The starting design was a 63-residue minibinder of three helices, resting against the strands of a bacterial DUF4377 domain-containing protein.

Target sequence: MTVHAMPYVLRKIIIADHQVDCVGVAPQSCLLTKPAEQANADWEYRYSGIEGFDFEPNYEYTLLIKNTPISNPPADASSIHSTLIKVIEKQKTKS

Starting binder sequence: SLEELLSKMFAGEPMTEEDMIMLVLVMTRAERMLKNGVDSKKVKRMLRRFRRELEREQRQAMQ

Helix 2 supplied most of the interface. Its I21, V24 and L25 covered a largely hydrophobic patch formed by target L64, I85, K86 and I88. At one end, binder E17 lay against target Y8 and formed a salt bridge with K66; at the other, binder T28 and E31 engaged target K12. From helix 3, Q58 and M62 reached target V9.

All structures and outcomes here were computed, and none was measured in the laboratory. Each variant was compared with the parent, the best design up to that point, and all edits were to the binder.

## Variant 1

E17L/L25F/A61G removed the charge paired with target K66, enlarged the leucine on target K86 and I88, and trimmed an alanine that grazed target P7 and Y8. The predicted effect was strongly negative, and the binder could not be placed reliably. A lost salt bridge, crowding and a helix loosened by glycine were all possible causes.

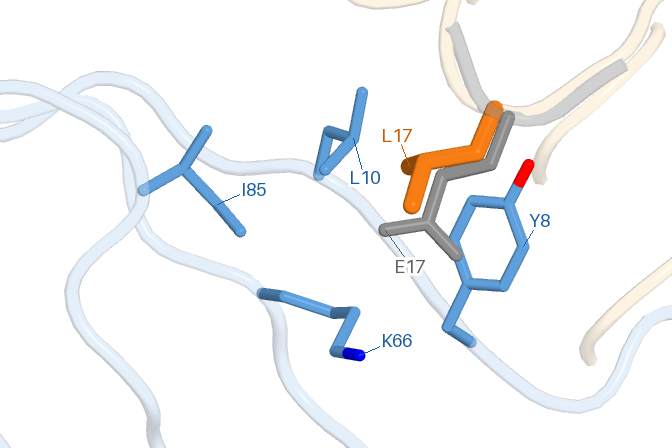
E17L beside target Y8, L10, K66 and I85, with the old side chain gray, the new one orange and target residues blue. Here and below, any dashes link polar atoms that lie close in one sampled model; the description keeps to bonds found in a majority of the models.

## Variant 2

I21M/E31Y/A61L changed the isoleucine on target I85, the glutamate paired with target K12 and the alanine near target P7 and Y8. The modelled interface deteriorated sharply, leaving no dependable pose. Tyrosine cannot supply the charge that complemented K12, which may have been part of the cost.

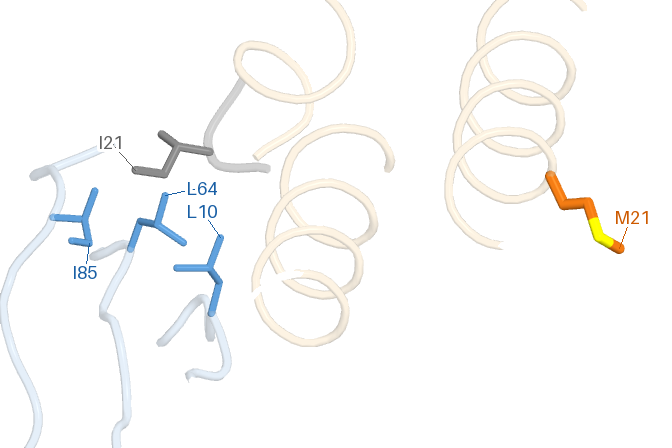
I21M, overlaid on the parent's pose, with target L10, L64 and I85.

## Variant 3

L25I/E31D altered the residues lying on target K86 and I88 and pairing with target K12. The predicted effect was negative, and the binder's position became uncertain. Both edits preserved chemical class, so shape and reach probably mattered: isoleucine branches nearer the backbone, and aspartate is one carbon shorter than glutamate.

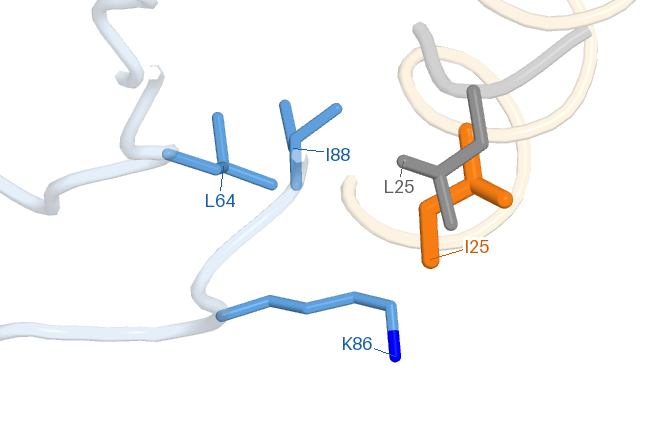
L25I beside target L64, K86 and I88.

## Variant 4

In F10V/T16S/Q58Y, the old F10 had no lasting target contact, T16 brushed target Y8, and Q58 touched target V9 while hydrogen-bonding to the L10 backbone. The predicted effect was about neutral, and the parent was retained. Tyrosine reproduced both glutamine contacts, which may explain the tolerance, although binder M62 left V9.

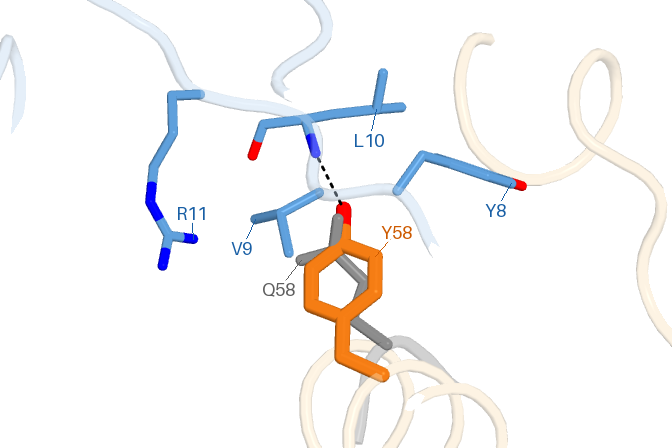
Q58Y beside target Y8, V9, L10 and R11.

## Variant 5

E17Q/I21M/E31R replaced the partners of target K66, I85 and K12, respectively. A large deterioration of the modelled interface followed, with no trustworthy placement. One lysine had lost its counter-charge and the other was offered a positive residue, a plausible source of repulsion.

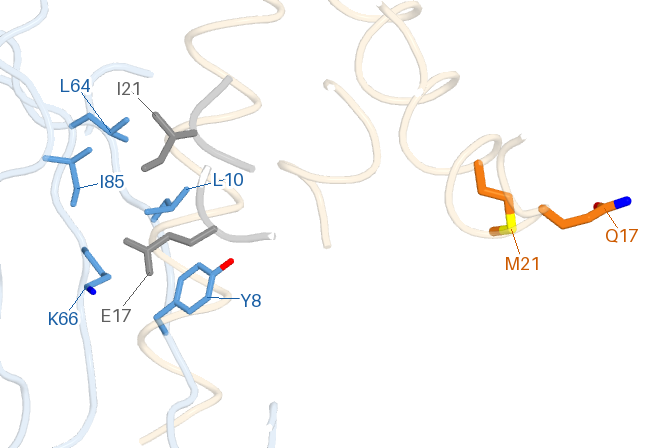
E17Q and I21M, overlaid on the parent's pose, with target Y8, L10, L64, K66 and I85.

## Variant 6

E17L/M20Q/Q63R changed the glutamate on target Y8 and K66, a methionine skimming target Y8 and L10, and the free terminal residue. The predicted effect was negative, and the docking was unresolved. Loss of the K66 salt bridge was again a candidate, though the other edits could have contributed.

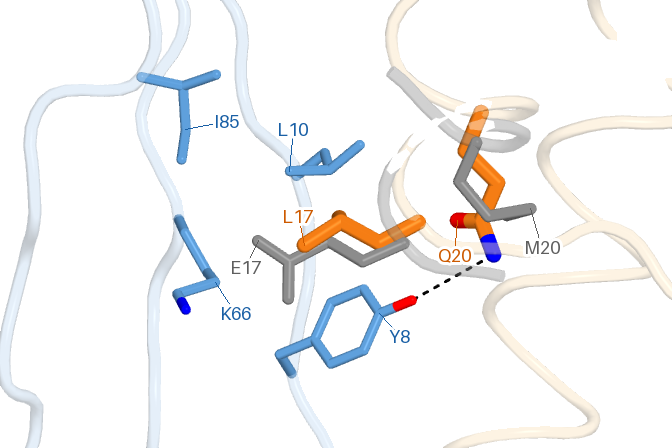
E17L and M20Q beside target Y8, L10, K66 and I85.

## Variant 7

D19Q/E57Q neutralized two acids, on helices 2 and 3, neither in regular contact with the target. The predicted effect was strongly positive, and this variant became the parent. Neither glutamine made a persistent contact, and the new packing of binder T28 on target I88 hardly explained so large a gain. A shift in overall charge or better helix formation may have helped.

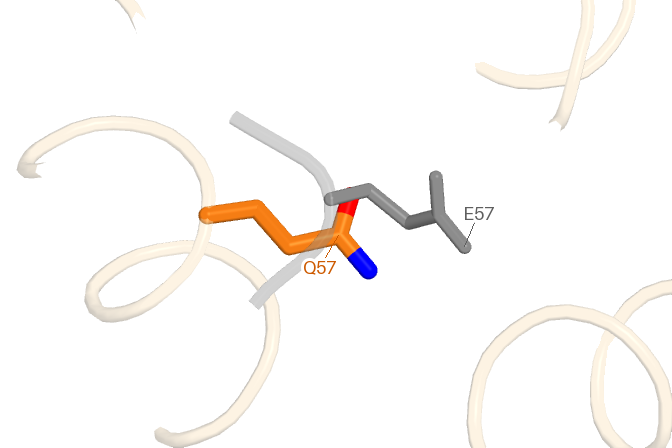
E57Q, with no target residue near enough to be drawn.

## Variant 8

M20L/T28Y/A61Y replaced two residues lightly touching the region around target Y8, along with T28, which hydrogen-bonded to target K12 and lay against I88. The modelled interface deteriorated. Binder L20 met target Y8, and Y61 met target M6 and Y8. Binder Y28 spread over target K12, T62, I88 and E89, hydrogen-bonding to the last. However, K12 lost both its hydrogen bond and its salt bridge with binder E31, which may have outweighed the added packing.

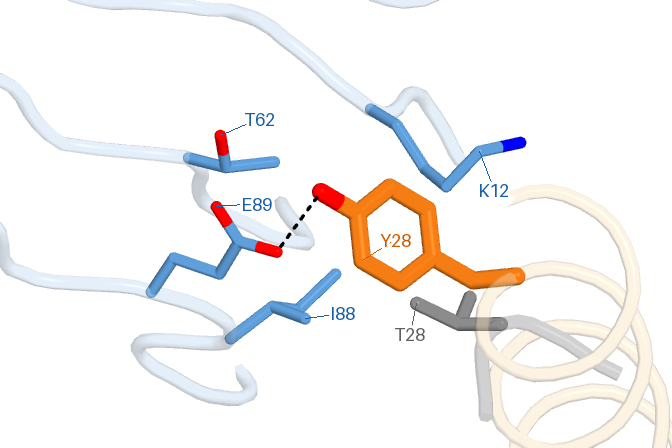
T28Y beside target K12, T62, I88 and E89.

## Variant 9

I21L/E31M/R32A edited the isoleucine on target L10 and I85, the acid paired with target K12, and an arginine bordering target I88 and E89. The predicted effect was strongly negative, and no reliable arrangement emerged. As in every earlier replacement of E31, accompanying edits obscured its share of the loss.

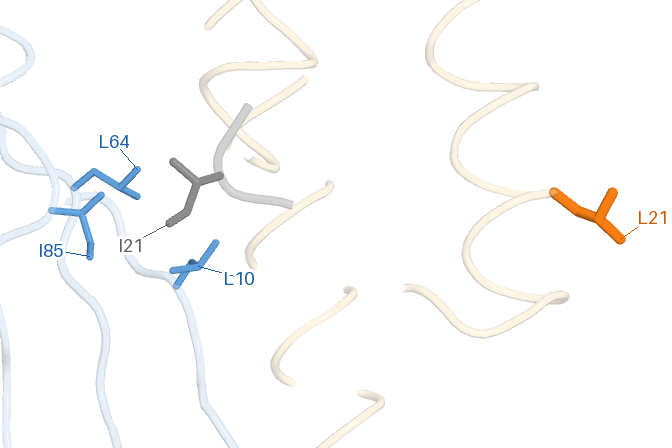
I21L, overlaid on the parent's pose, with target L10, L64 and I85.

## Variant 10

E17A/M20R/Q58E changed the partner of target K66, the methionine near target Y8 and L10, and the glutamine on target V9 and L10. The modelled interface deteriorated severely, with the pose left in doubt. Besides removing a salt bridge, the edits put charges beside nonpolar side chains, where shedding water would probably be costly.

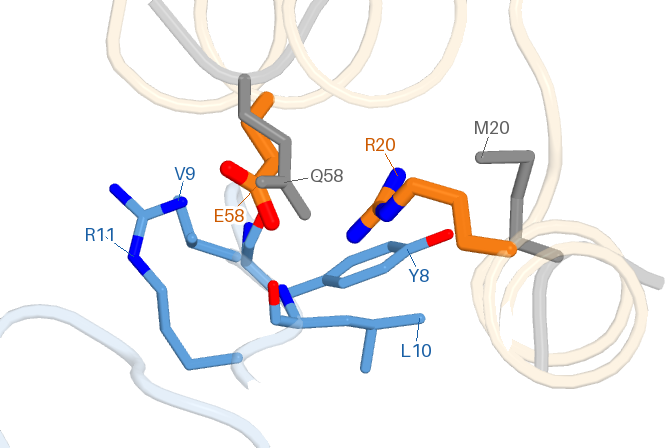
Q58E and M20R, overlaid on the parent's pose, with target Y8, V9, L10 and R11.

## Variant 11

F10I/L54D/A61F altered two residues without stable target contacts and the alanine at the edge of target P7, Y8 and V9. The modelled interface improved, and all three edits were carried forward. F61 nestled among target M6, Y8, V9, N67, T68, P69 and I80. Binder Q58 and M62 left V9, with Q58 moving to target R11, while binder D54 sat near the like charge of target E37. The ring filling a largely nonpolar pocket was the likeliest benefit, although A61F was not tested alone.

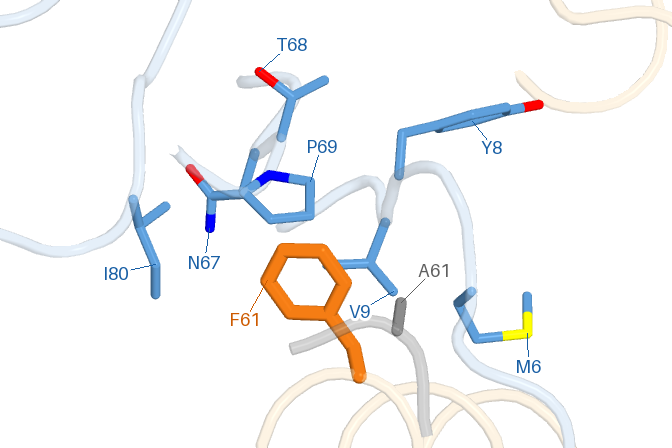
A61F, with the old binder overlaid on the new pose, among target M6, Y8, V9, N67, T68, P69 and I80.

## Variant 12

E31Q/D54E/F61R changed the acid paired with target K12, the aspartate near target E37 and the ring in the pocket. The predicted effect was strongly negative. Q31 only grazed K12, neither E54 nor R61 held a target contact, and binder M62 lost target I80. An emptied pocket and a broken salt bridge probably both contributed.

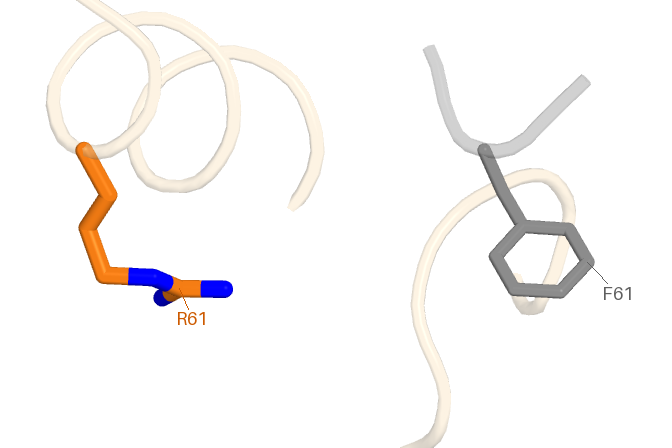
F61R, with the old binder overlaid on the new pose and no target residue near enough to be drawn.

## Variant 13

M20R/F61M replaced the methionine near target Y8 and L10 and the pocket phenylalanine. Here the modelled interface deteriorated greatly. R20 lay against target Y8, and M61 kept much of the pocket but missed target M6 and I80. A flexible chain may have filled the site less well than a flat ring, though the new charge at position 20 could also have hurt.

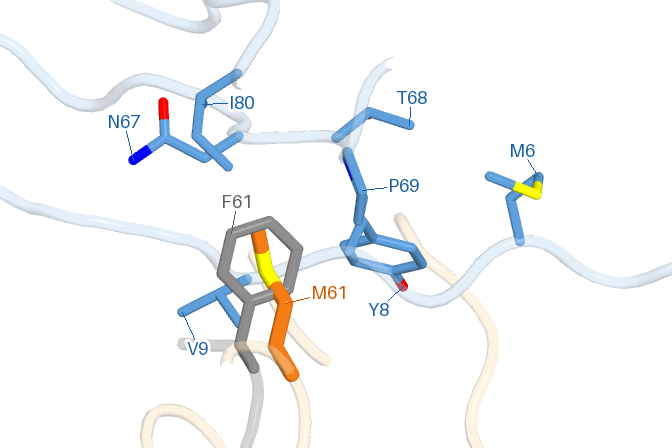
F61M among target M6, Y8, V9, N67, T68, P69 and I80.

## Variant 14

L25F/Q58I/Q60E changed the leucine on target L64, K86 and I88, the glutamine on target R11, and another glutamine skirting target H4 and M6. The predicted effect was large and negative, and the binder found no well-defined position. L25F had also appeared in variant 1, suggesting, without proving, that a ring fitted this patch poorly.

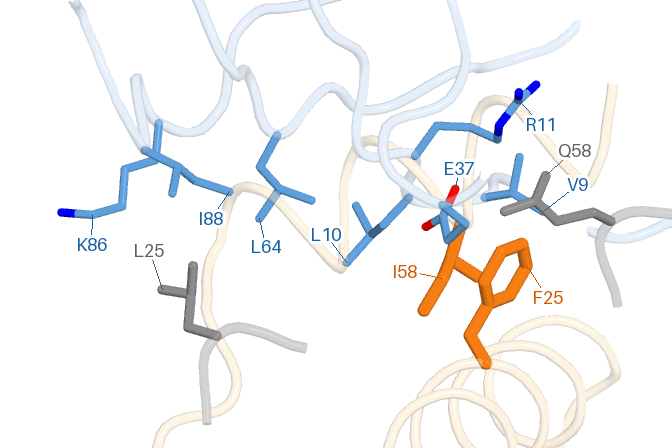
L25F and Q58I, overlaid on the parent's pose, with target V9, L10, R11, E37, L64, K86 and I88.

## Variant 15

Q57I/Q58W/F61I replaced the helix 3 residues on target M6, on target R11 and in the pocket. The modelled interface deteriorated steeply. I57 merely brushed target Y8, and W58 covered target V9 and R11. I61 touched target P7, Y8, V9 and P69 but no longer reached M6, N67, T68 or I80, consistent with isoleucine being too short for the pocket.

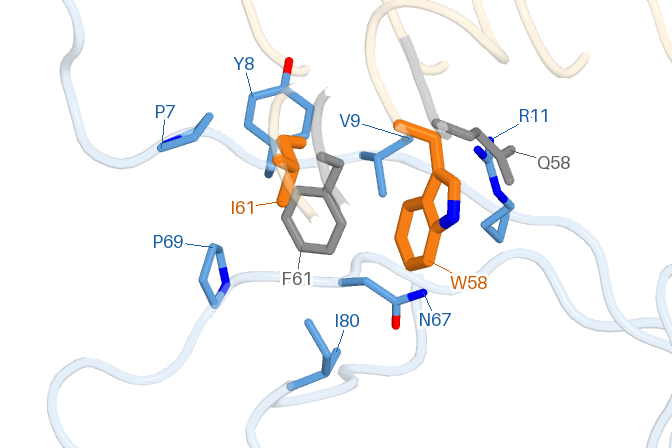
F61I and Q58W beside target P7, Y8, V9, R11, N67, P69 and I80.

## Variant 16

Q57Y/Q58Y/Q60A exchanged the glutamines on target M6, on R11 and near H4 and M6. The modelled interface was about as good as before, so the parent stayed. Y57 and A60 met target M6 and Y58 met target V9 and R11, while binder R32 lost a salt bridge with target E89. These positions around the pocket seemed more tolerant than position 61, though gains and losses may have cancelled.

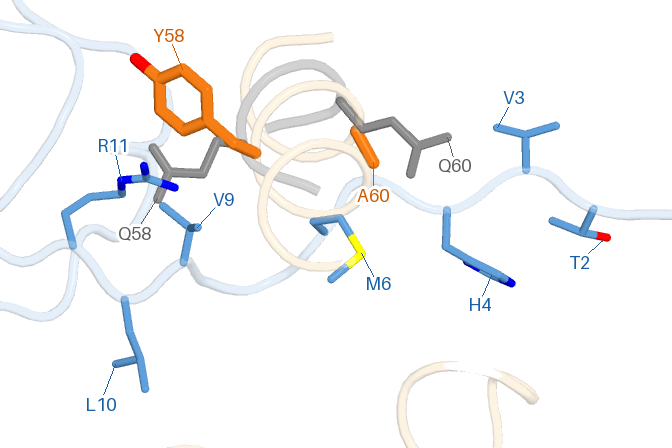
Q58Y and Q60A beside target T2, V3, H4, M6, V9, L10 and R11.

## Variant 17

I21V/R32Q/Q58V shortened the isoleucine on target L10 and I85, neutralized the partner of target E89, and replaced the glutamine on target R11. The predicted effect was strongly negative, with no credible pose to inspect. Reduced packing, a missing salt bridge and valine's low helix propensity could each have played a part.

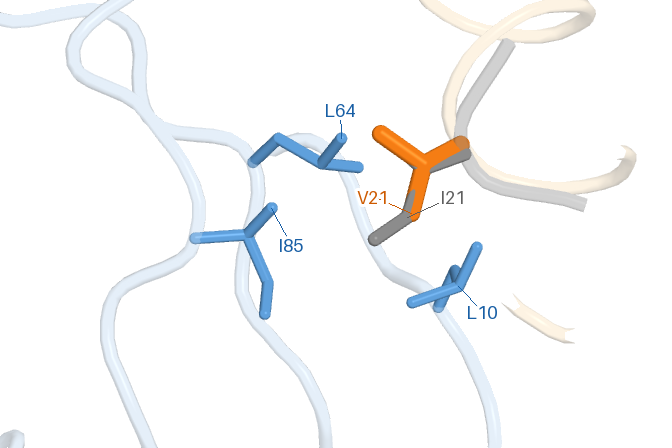
I21V beside target L10, L64 and I85.

## Variant 18

E13L/T28D/A30M changed two residues with no sustained target contact and the threonine hydrogen-bonded to target K12. The predicted effect was positive, making this variant the parent. D28 formed a salt bridge with K12 and packed against it and target I88, while binder Q60 settled on target M6. L13 and M30 stayed off the interface. A second acid at K12 was the most direct explanation, although indirect help from the other edits remained possible.

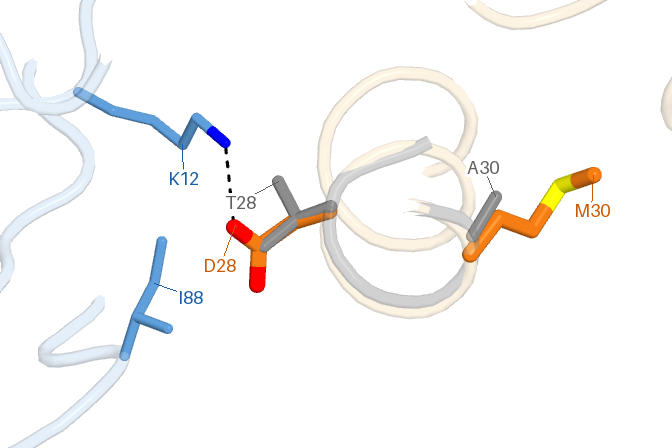
T28D and A30M, shown with target K12 and I88.

## Variant 19

E17M/Q57V replaced the glutamate on target Y8 and K66 and the glutamine on target M6. The modelled interface deteriorated. Both new residues kept those neighbors, but the K66 salt bridge disappeared. Binder D54 also lost a salt bridge with target R11, and binder V24 and Q60 left target L10 and M6, respectively. Packing at position 17 apparently could not replace charge, though Q57V may have shared responsibility.

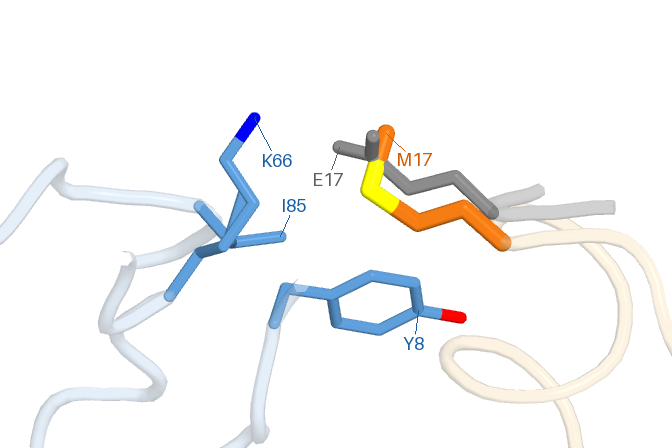
E17M beside target Y8, K66 and I85.

## The final design

Variant 18 was the best overall, carrying F10I/E13L/D19Q/T28D/A30M/L54D/E57Q/A61F. Its interface was modelled with confidence and was greatly improved over the start.

Final binder sequence: SLEELLSKMIAGLPMTEEQMIMLVLVMDRMERMLKNGVDSKKVKRMLRRFRREDERQQRQFMQ

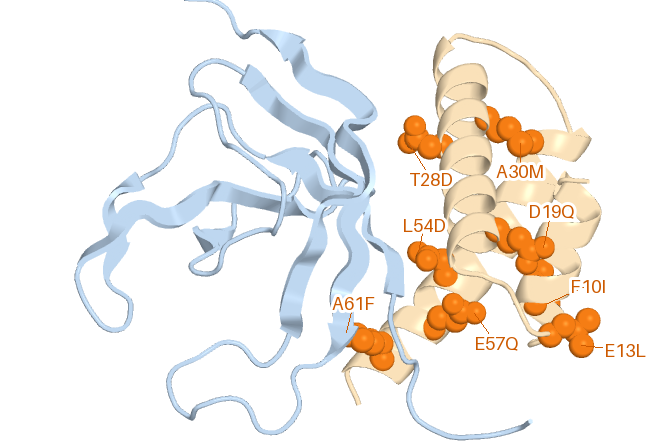
The final complex, with the target pale blue, the binder pale orange and side chains that differ from the start as orange spheres.

## What this target wants

The predictions favored an aliphatic stripe on helix 2, with M20, I21, V24 and L25 covering target L10, L64, I85, K86 and I88. Complementary charges flanked it: binder E17 for target K66, D28 and E31 for target K12, and R32 for target E89.

On helix 3, they favored phenylalanine at position 61, spanning the pocket from target M6 to I80, with binder M62 also on I80 and D54 paired with target R11. Neutral residues suited positions 57, 58 and 60. The largest single predicted gain came from neutralizing positions 19 and 57 together, so residues without direct contacts also deserved attention.

Because edits always came in groups, the warnings are inferences. The predictions argued against removing or shortening the glutamates at 17 and 31, reshaping I21 or L25, placing arginine at 20 or a bulky ring at 28, and exchanging F61 for a charged or aliphatic side chain.